Side-chain replacements in a minibinder against an Immunity 26 family protein

A helical tryptophan was the bulkiest residue at the binding site of the target, a bacterial Immunity 26/phosphotriesterase HocA family protein. All structures and outcomes described here were computed, not measured.

Target sequence: MSKKQRRTIGSIFKLPVDDYFVHGQILDDTEIVVFDTKGRKIEDPGEIVLQPILFRVSANSDAILDGHWLKIGKAKISKELSKPIPRYIQDALSPDKYEIYERGVTRKATRDECLGLECVAVWAVNHVTDRVRDHYNGVPNVWLQQCTLQC

Starting minibinder, 70 residues: MSKEEKIFKAIEKYYPDLYENLEISFSQMFSLFRKAGERLGYSSDELYDALYSDEVKEVVEELIEELKSR

Predicted structure:
């Protein structure tokens, strides 16, 4: 643990990946968004949040609390990022049965309704780092493949 | 800490090989803990208080073996 921080909604953070970094923003609940900022010389929080979105996940809170991702400022959260993203749950005993999870509420769903959704997960720091690295290396991310329901 | 985060931390602590196996998805792992609570007769709160207990771990392991035996 190198530095303690508070998890403050709207805060912009640096996410280190090997010899580079990207930026993210703390969202409501346990969510974060990651922006496409590799190699960009951008330090203004207001400009960072205008960059393309790579992905949005729930992440372990210790990523911020324990200083793995260092906060550098704060910006407004866009209306789009204020909306929840639906996730799916696959029943462990009956793998043909699905639920959609949204805002703490689940409902029965068909497999077709779950296509293209990511599953309910809270991503560890190293798995988020791997997802960013795999994106820029142009290779599939194994945890995303496992979590995304495909035809 | 959210209920989801507590479950995923328990998975990471006790079942790291399930990631590497790719035999059970994260969605199924999340469901396994909910099913264990049901089998033990726990409320949601009782499950979250007992996530690291031997009782929950034993039932989760039984459920995993049921899945693998099929």
């Amino acid at each position: 643990m190198s530095k303690k921080q508070r998890r403050t909604i709207g805060s912009i953070f640096k996410l280190p990946v090997d010899d580079y970094f990207v930026h993210g923003q703390i969202l409501d609940d346990t969510e974060i968004v990651v922006f496409d900022t590799k190699g960009r010389k951008i330090e203004d929080p207001g400009e960072i949040v205008l960059q393309p979105i790579l992905f949005r996940v729930s992440a372990n809170s210790d990523a911020i609390l324990d200083g793995h991702w260092l906060k550098i400022g704060k910006a407004k959260i866009s209306k789009e990022l204020s909306k929840p993203i639906p996730r799916y749950i696959q029943d462990a005993l009956s793998p043909d049965k699905y639920e959609i999870y949204e805002r703490g509420v689940t409902r029965k769903a068909t497999r077709d309704e779950c296509l293209g959704l990511e599953c309910v997960a809270v991503w560890a720091v190293n798995h988020v780092t791997d997802r960013v690295r795999d994106h820029y290396n142009g290779v599939p991310n194994v945890w995303l493949q496992q979590c995304t329901l495909q035809c | 800490m959210s209920k989801e985060e507590k479950i995923f931390k328990a998975i990471e602590k006790y079942y790291p090989d399930l990631y590497e196996n790719l035999e059970i998805s994260f969605s199924q792992m999340f469901s396994l803990f909910r099913k264990a609570g049901e089998r033990l007769g726990y409320s949601s709160d009782e499950l979250y208080d007992a996530l690291y207990s031997d009782e929950v771990k034993e039932v989760v392991e039984e459920l995993i073996e049921e899945l693998k035996s099929r």

That tryptophan, Trp143, met the binder's Tyr19 and Phe26. Binder helix 1 lay against the target's Asn60 to Asp62, Tyr101 and Val122, while helix 3 ran along its Tyr88 to Ala92 stretch. Each step was made from, and compared with, the reference: the best design so far, initially the starting one.

1. E5A+F8W+F26H underperformed the reference in silico. In binder helix 1, Ala5 lost the glutamate's hydrogen bonds to target Ser61, while Trp8 still lay against target Ala121 and Val122. In helix 3, His26 exchanged contact with target Trp143 for a hydrogen bond to Gln146. No single replacement could be blamed.

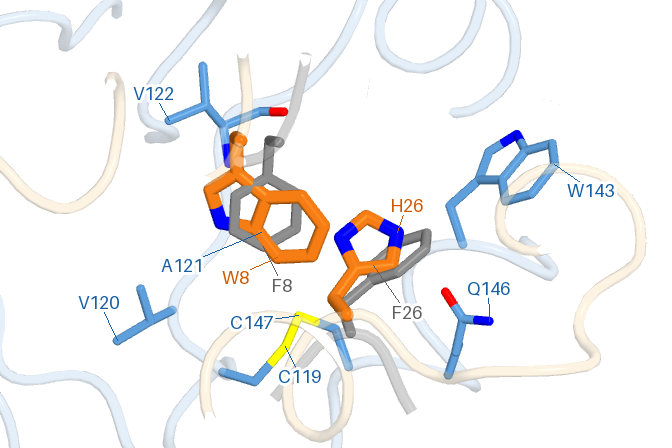
F26H and F8W near target Ala121, Val122, Trp143 and Gln146, with old side chains gray, new ones orange and target residues blue. Throughout, dashed lines are the polar contacts of just the one model drawn; only those that persist from model to model count as bonds in the text.

2. E12Y outperformed the starting design in silico and became the reference. Glu12, in binder helix 1, had only grazed target Asn60 and Ala124. The tyrosine rested on Ala124 and hydrogen-bonded to the Val122 backbone, suggesting that a ring tipped with a hydroxyl suited this target loop.

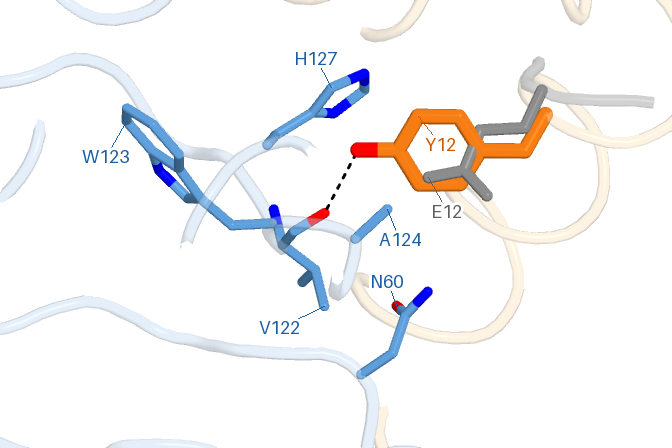
E12Y beside target Asn60, Val122 and Ala124.

3. With S25Y, the design underperformed in silico. This binder loop position touched target Gln146 with either side chain. The neighboring binder Phe26, however, left target His127 for Ala121, Trp123 and Gln146, so the added bulk may have disturbed the local fit.

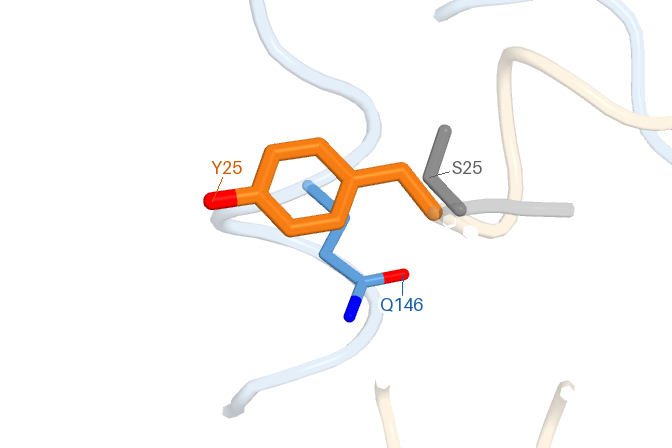
S25Y next to target Gln146.

4. S25Y+R34E+L63Y ran about level with the reference in silico and was not kept. Binder Tyr25 only brushed target Gln146, and Glu34 in helix 3 turned a salt bridge with target Glu99 into a meeting of like charges. Tyr63 in helix 5 made fuller contact with target Leu93, which perhaps compensated.

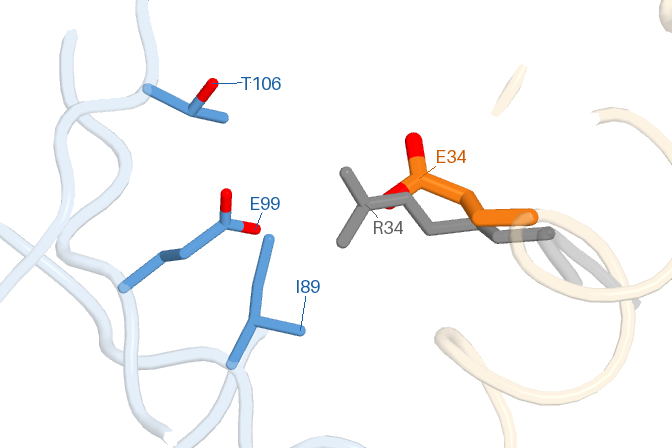
R34E with target Ile89, Glu99 and Thr106.

5. R34Y underperformed in silico. The binder gave up its salt bridge to target Glu99 for a ring that scarcely reached Tyr101 and Gly104, and some packing elsewhere slipped. Since step 4 had absorbed the loss of that bridge, charge may have been only part of the explanation.

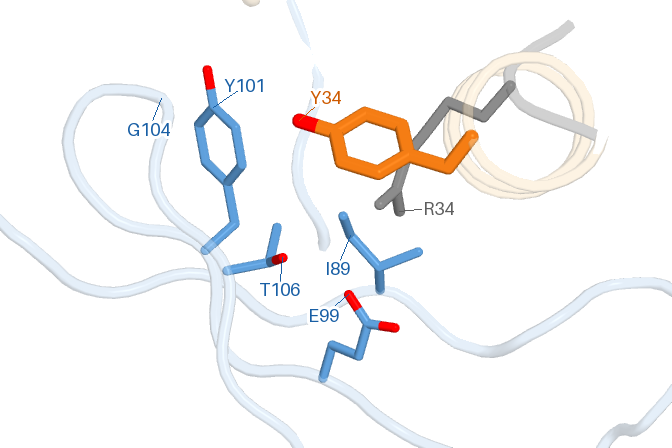
R34Y among target Glu99, Tyr101 and Gly104.

6. E5N+Y12R+S31N underperformed by a wide margin in silico. Binder Asn5 hydrogen-bonded to target Thr30 instead of Ser61, and Arg12 lay against target Asn60 without the tyrosine's hold on Val122 and Ala124. Asn31 in helix 3 preserved the bond to the target's Ala92 backbone, making the helix 1 changes the likelier cause.

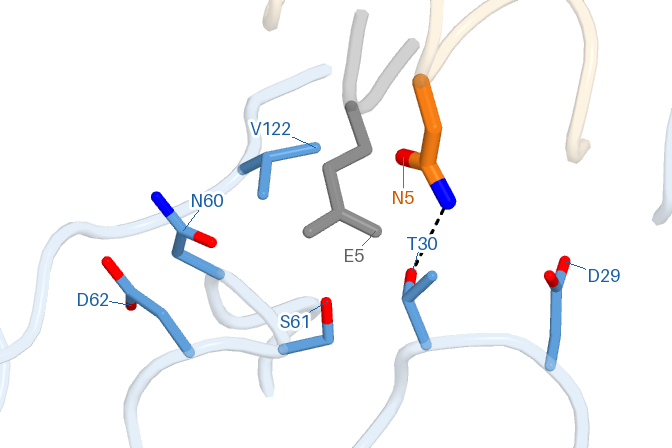
E5N near target Thr30, Ser61 and Val122.

7. The F8I variant underperformed in silico. Binder Ile8 still touched target Val120 and Val122 but no longer Ala121. Hydrogen bonds from binder Glu4 to target Tyr101 and from binder Glu5 to target Ser61 also disappeared, as though exchanging a flat ring for a branched side chain had reseated helix 1.

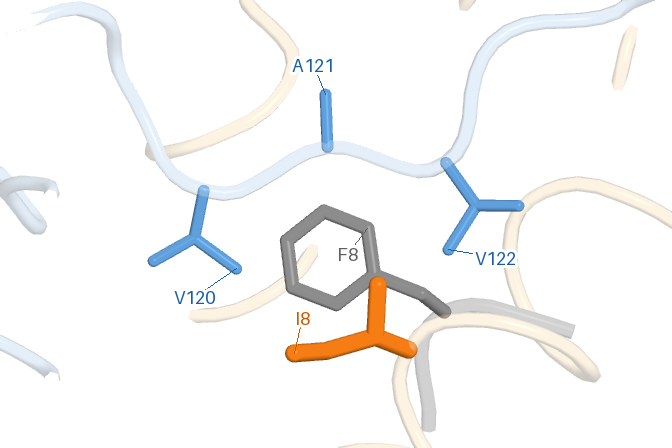
F8I at target Val120, Ala121 and Val122, with the old binder laid onto the new pose.

8. E5S underperformed the reference in silico. Binder Ser5 made only glancing contact with target Thr30 and Val122, and the hydrogen bonds to Ser61 were gone. Alanine and asparagine had lost them too, so they probably depended on glutamate's reach and its carboxylate.

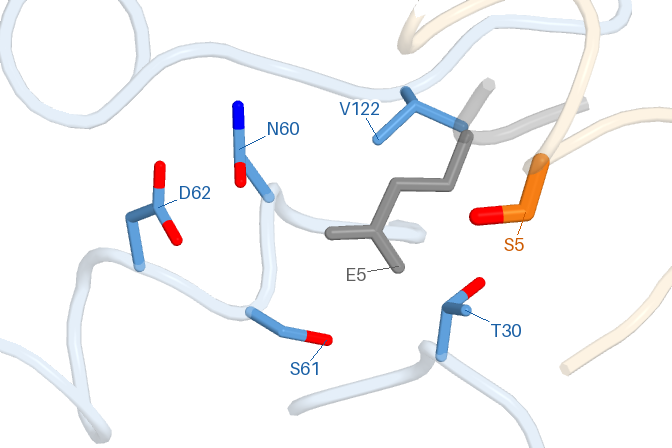
E5S with target Thr30, Ser61 and Val122.

9. S2Q+Y12E+E38K outperformed the reference in silico and was carried forward. The binder's restored Glu12 hydrogen-bonded to target Asn60 in place of the tyrosine's contacts. Gln2, in the N-terminal loop, skimmed target Asp29 and Thr30, and position 38 in helix 3 had no lasting contact before or after. The gain may have been indirect, since binder Met1 now bonded through its backbone to target Asp29 and settled on Tyr101 and Val122.

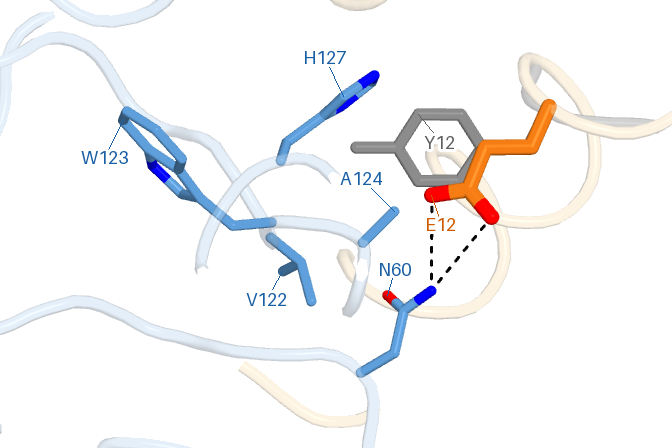
Y12E beside target Asn60, Val122 and Ala124.

10. F8I+L32K+L63V underperformed severely in silico. In the reference, binder Phe8 had covered target Val120 to Val122, Leu32 in helix 3 had rested on target Ala92 and Leu93, and binder Leu63 had grazed the latter. The variant could not be placed reliably, so loss of nonpolar packing remained only a plausible cause.

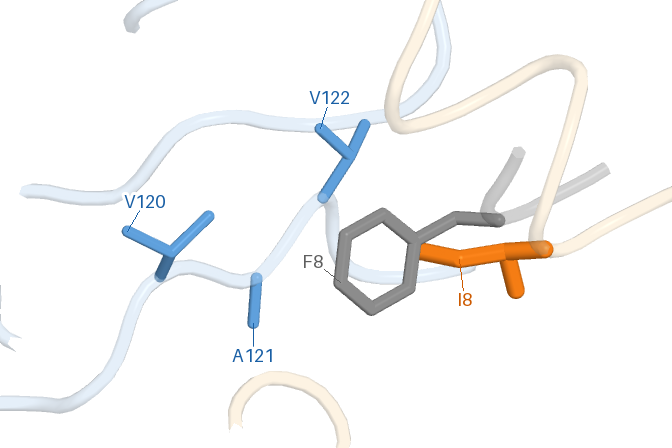
F8I at target Val120, Ala121 and Val122, with the variant laid onto the earlier design's pose.

11. With E4I+Q28N+R70K, the binder underperformed in silico. Its Asn28 in helix 3 and terminal Lys70 retained the contacts with target Ala92 and Leu93, respectively. Ile4 in helix 1 lay against target Tyr101, Val120 and Val122 but could not hydrogen-bond to the tyrosine. Binder Met1 lost its hold on the same patch, possibly crowded out.

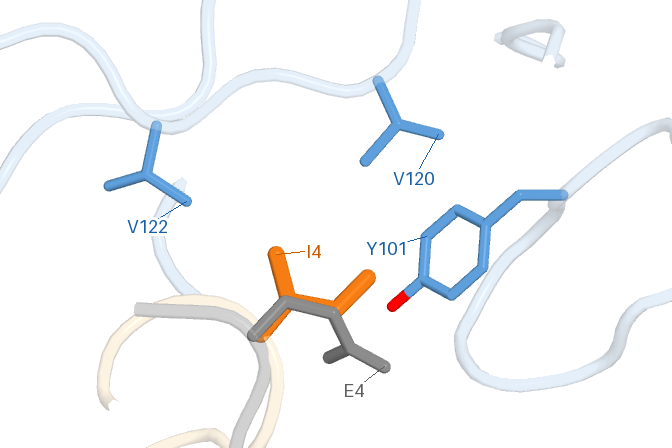
E4I against target Tyr101, Val120 and Val122.

12. Y19K+L22N+L32F underperformed in silico. Position 19, in binder helix 2, shifted from target His127 to Trp143, and Phe32 kept the leucine's partners, target Ala92 and Leu93. In the binder loop, polar Asn22 let go of target Val142 and Trp143, a greasy surface that presumably suited leucine better.

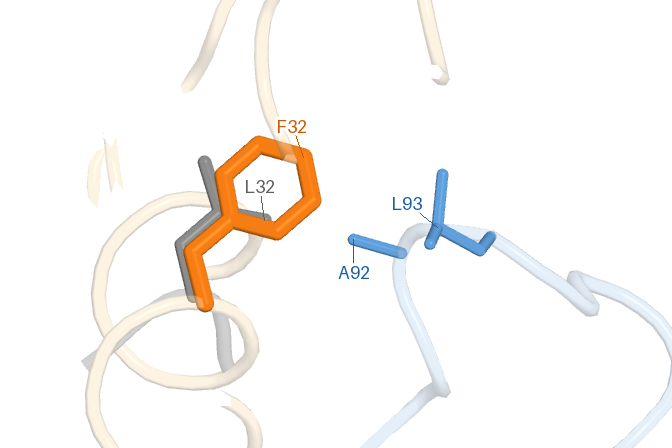
L32F alongside target Ala92 and Leu93.

13. Q2S underperformed heavily in silico. Neither side chain did more than brush the target, yet binder Met1 lost its contacts with target Asp29, Tyr101 and Val122. This reversal isolated one part of step 9 and suggested that Gln2 had helped by positioning the binder's N-terminus.

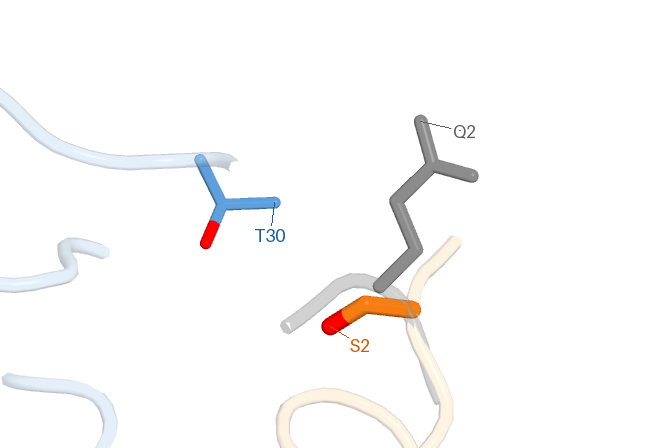
Q2S near target Thr30.

14. M1V+E12N+S31Q greatly underperformed the reference in silico. The binder's shorter Val1 and Asn12 made no stable contacts, leaving the target's Tyr101 patch and Asn60, respectively. Binder Gln31 added a hydrogen bond to the target's Gln90 backbone, but its neighbors Phe30 and Leu32 lost some packing. Either region could have contributed.

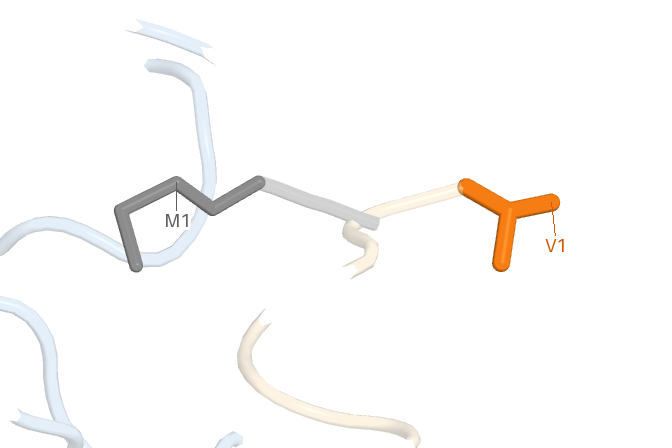
M1V with the old binder laid onto the new pose and no target residue close enough to be drawn.

15. Q2S+S27Q+M29F outperformed the reference in silico and replaced it. In binder helix 3, Ser27 had touched only target Cys119, whereas Gln27 also spanned Tyr88 to Gln90 and hydrogen-bonded to the Gln90 backbone. Binder position 29 stayed out of the interface. The binder's Met1 again came loose, while its Lys3 gained a bond to the target's Gly104 backbone. Given step 13, the credit went to S27Q and M29F jointly.

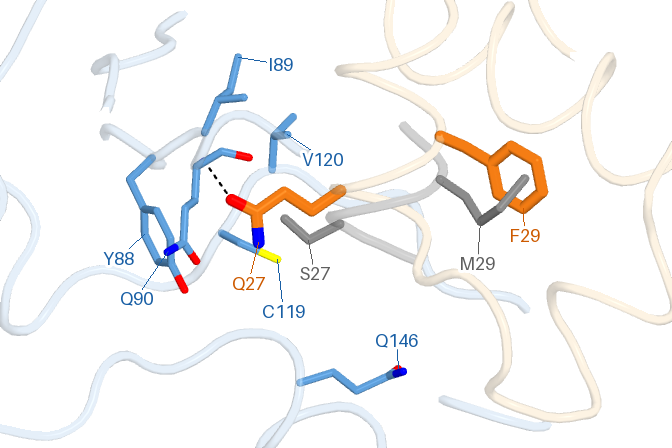
S27Q and M29F with target Tyr88, Ile89, Gln90 and Cys119.

16. E4D+L32P+E66A underperformed sharply in silico. Binder Glu4 had bonded to target Tyr101, and binder Leu32 and Glu66, the latter in helix 5, had touched target Leu93. No dependable model of the new complex emerged. Proline may have distorted helix 3, but its effect was not separated from the others.

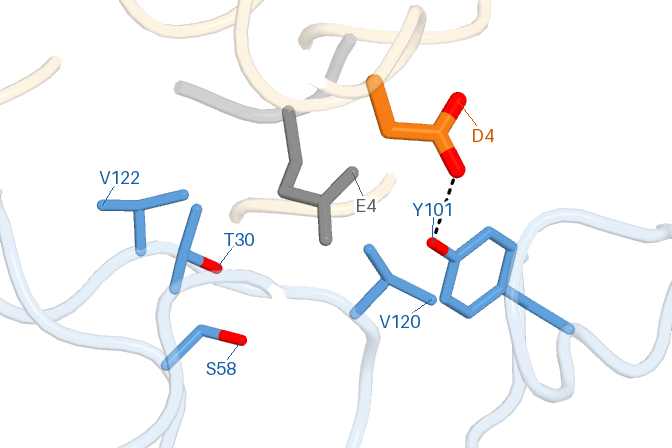
E4D near target Tyr101, Val120 and Val122.

17. F8V underperformed by a large margin in silico. Binder Phe8 had stretched across target Asn60, Val122 and Ala124, while valine reached only Val122. Together with the isoleucine of step 7, this suggested that smaller, branched side chains covered too little of the target loop.

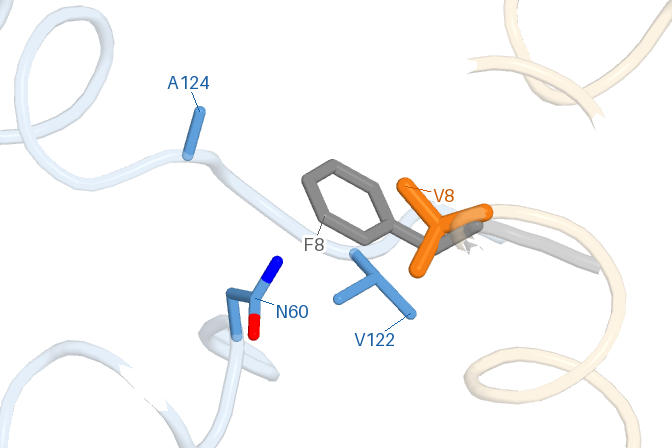
F8V facing target Asn60, Val122 and Ala124.

18. Q27V roughly matched the reference in silico, and Gln27 stayed. Binder Val27 lacked the hydrogen bond to target Gln90 but nestled against Ile89, Cys119 and Val120. That bond thus seemed dispensable when nonpolar packing filled the space.

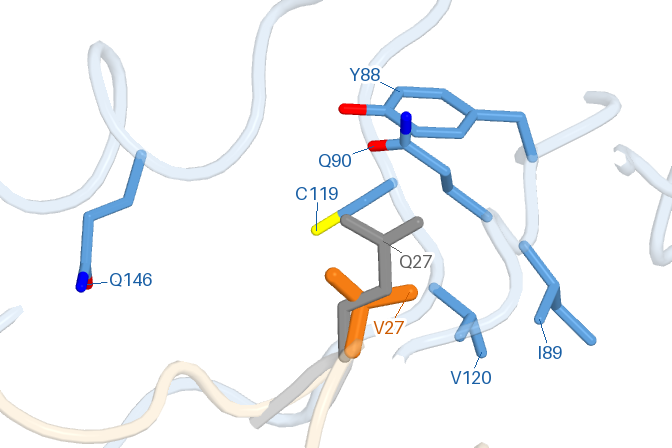
Q27V among target Ile89, Gln90, Cys119 and Val120.

19. Y19L+L22I+F26D underperformed drastically in silico. All three binder positions disengaged: 19 from target His127, 22 from Val142 and Trp143, and 26 from Val120 to Val122. A charged aspartate was probably ill suited to that nonpolar loop, though it was never tried alone.

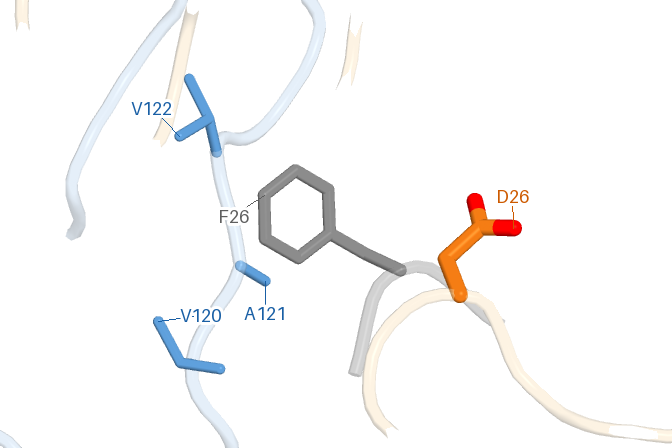
F26D by target Val120, Ala121 and Val122.

The best design was the one from step 15, which far outperformed the start in silico and had a confidently predicted interface. It differed from the start by S27Q+M29F+E38K, positions 2 and 12 having returned to their original residues.

Final sequence: MSKEEKIFKAIEKYYPDLYENLEISFQQFFSLFRKAGKRLGYSSDELYDALYSDEVKEVVEELIEELKSR

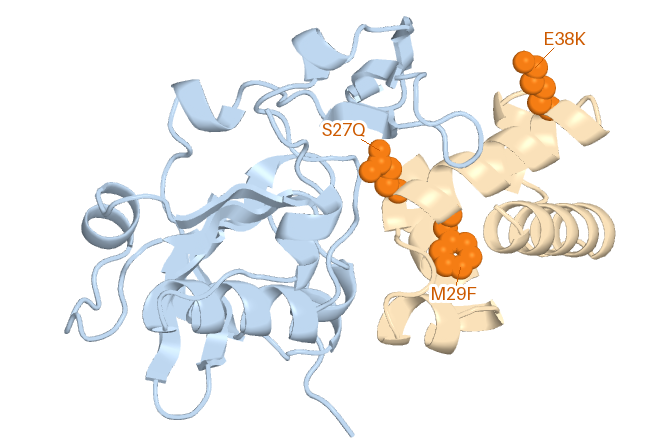
The final complex, with the target pale blue, the binder pale orange and side chains that differ from the start as orange spheres.

The predictions favored a binder with Phe8 over the target loop around Val122, and Glu5 reaching target Ser61. They also favored serine over tyrosine at binder position 25, and arginine over tyrosine at 34, opposite target Glu99. Position 27 accepted glutamine or valine against target Ile89 and Cys119, in both cases with Phe29 in the binder. Gln2 mattered while the binder's Met1 was engaged, but the best design did without it.

Less directly, from combined replacements, the predictions favored binder Glu4 beside target Tyr101, and aromatic or nonpolar side chains elsewhere: Tyr19 on target His127, Leu22 on target Val142 and Trp143, Phe26 on target Ala121, and Leu32 on target Ala92 and Leu93. They disfavored shrinking binder positions 5 or 8 and, more tentatively, putting polar residues at 22 or 26, or lysine or proline at 32.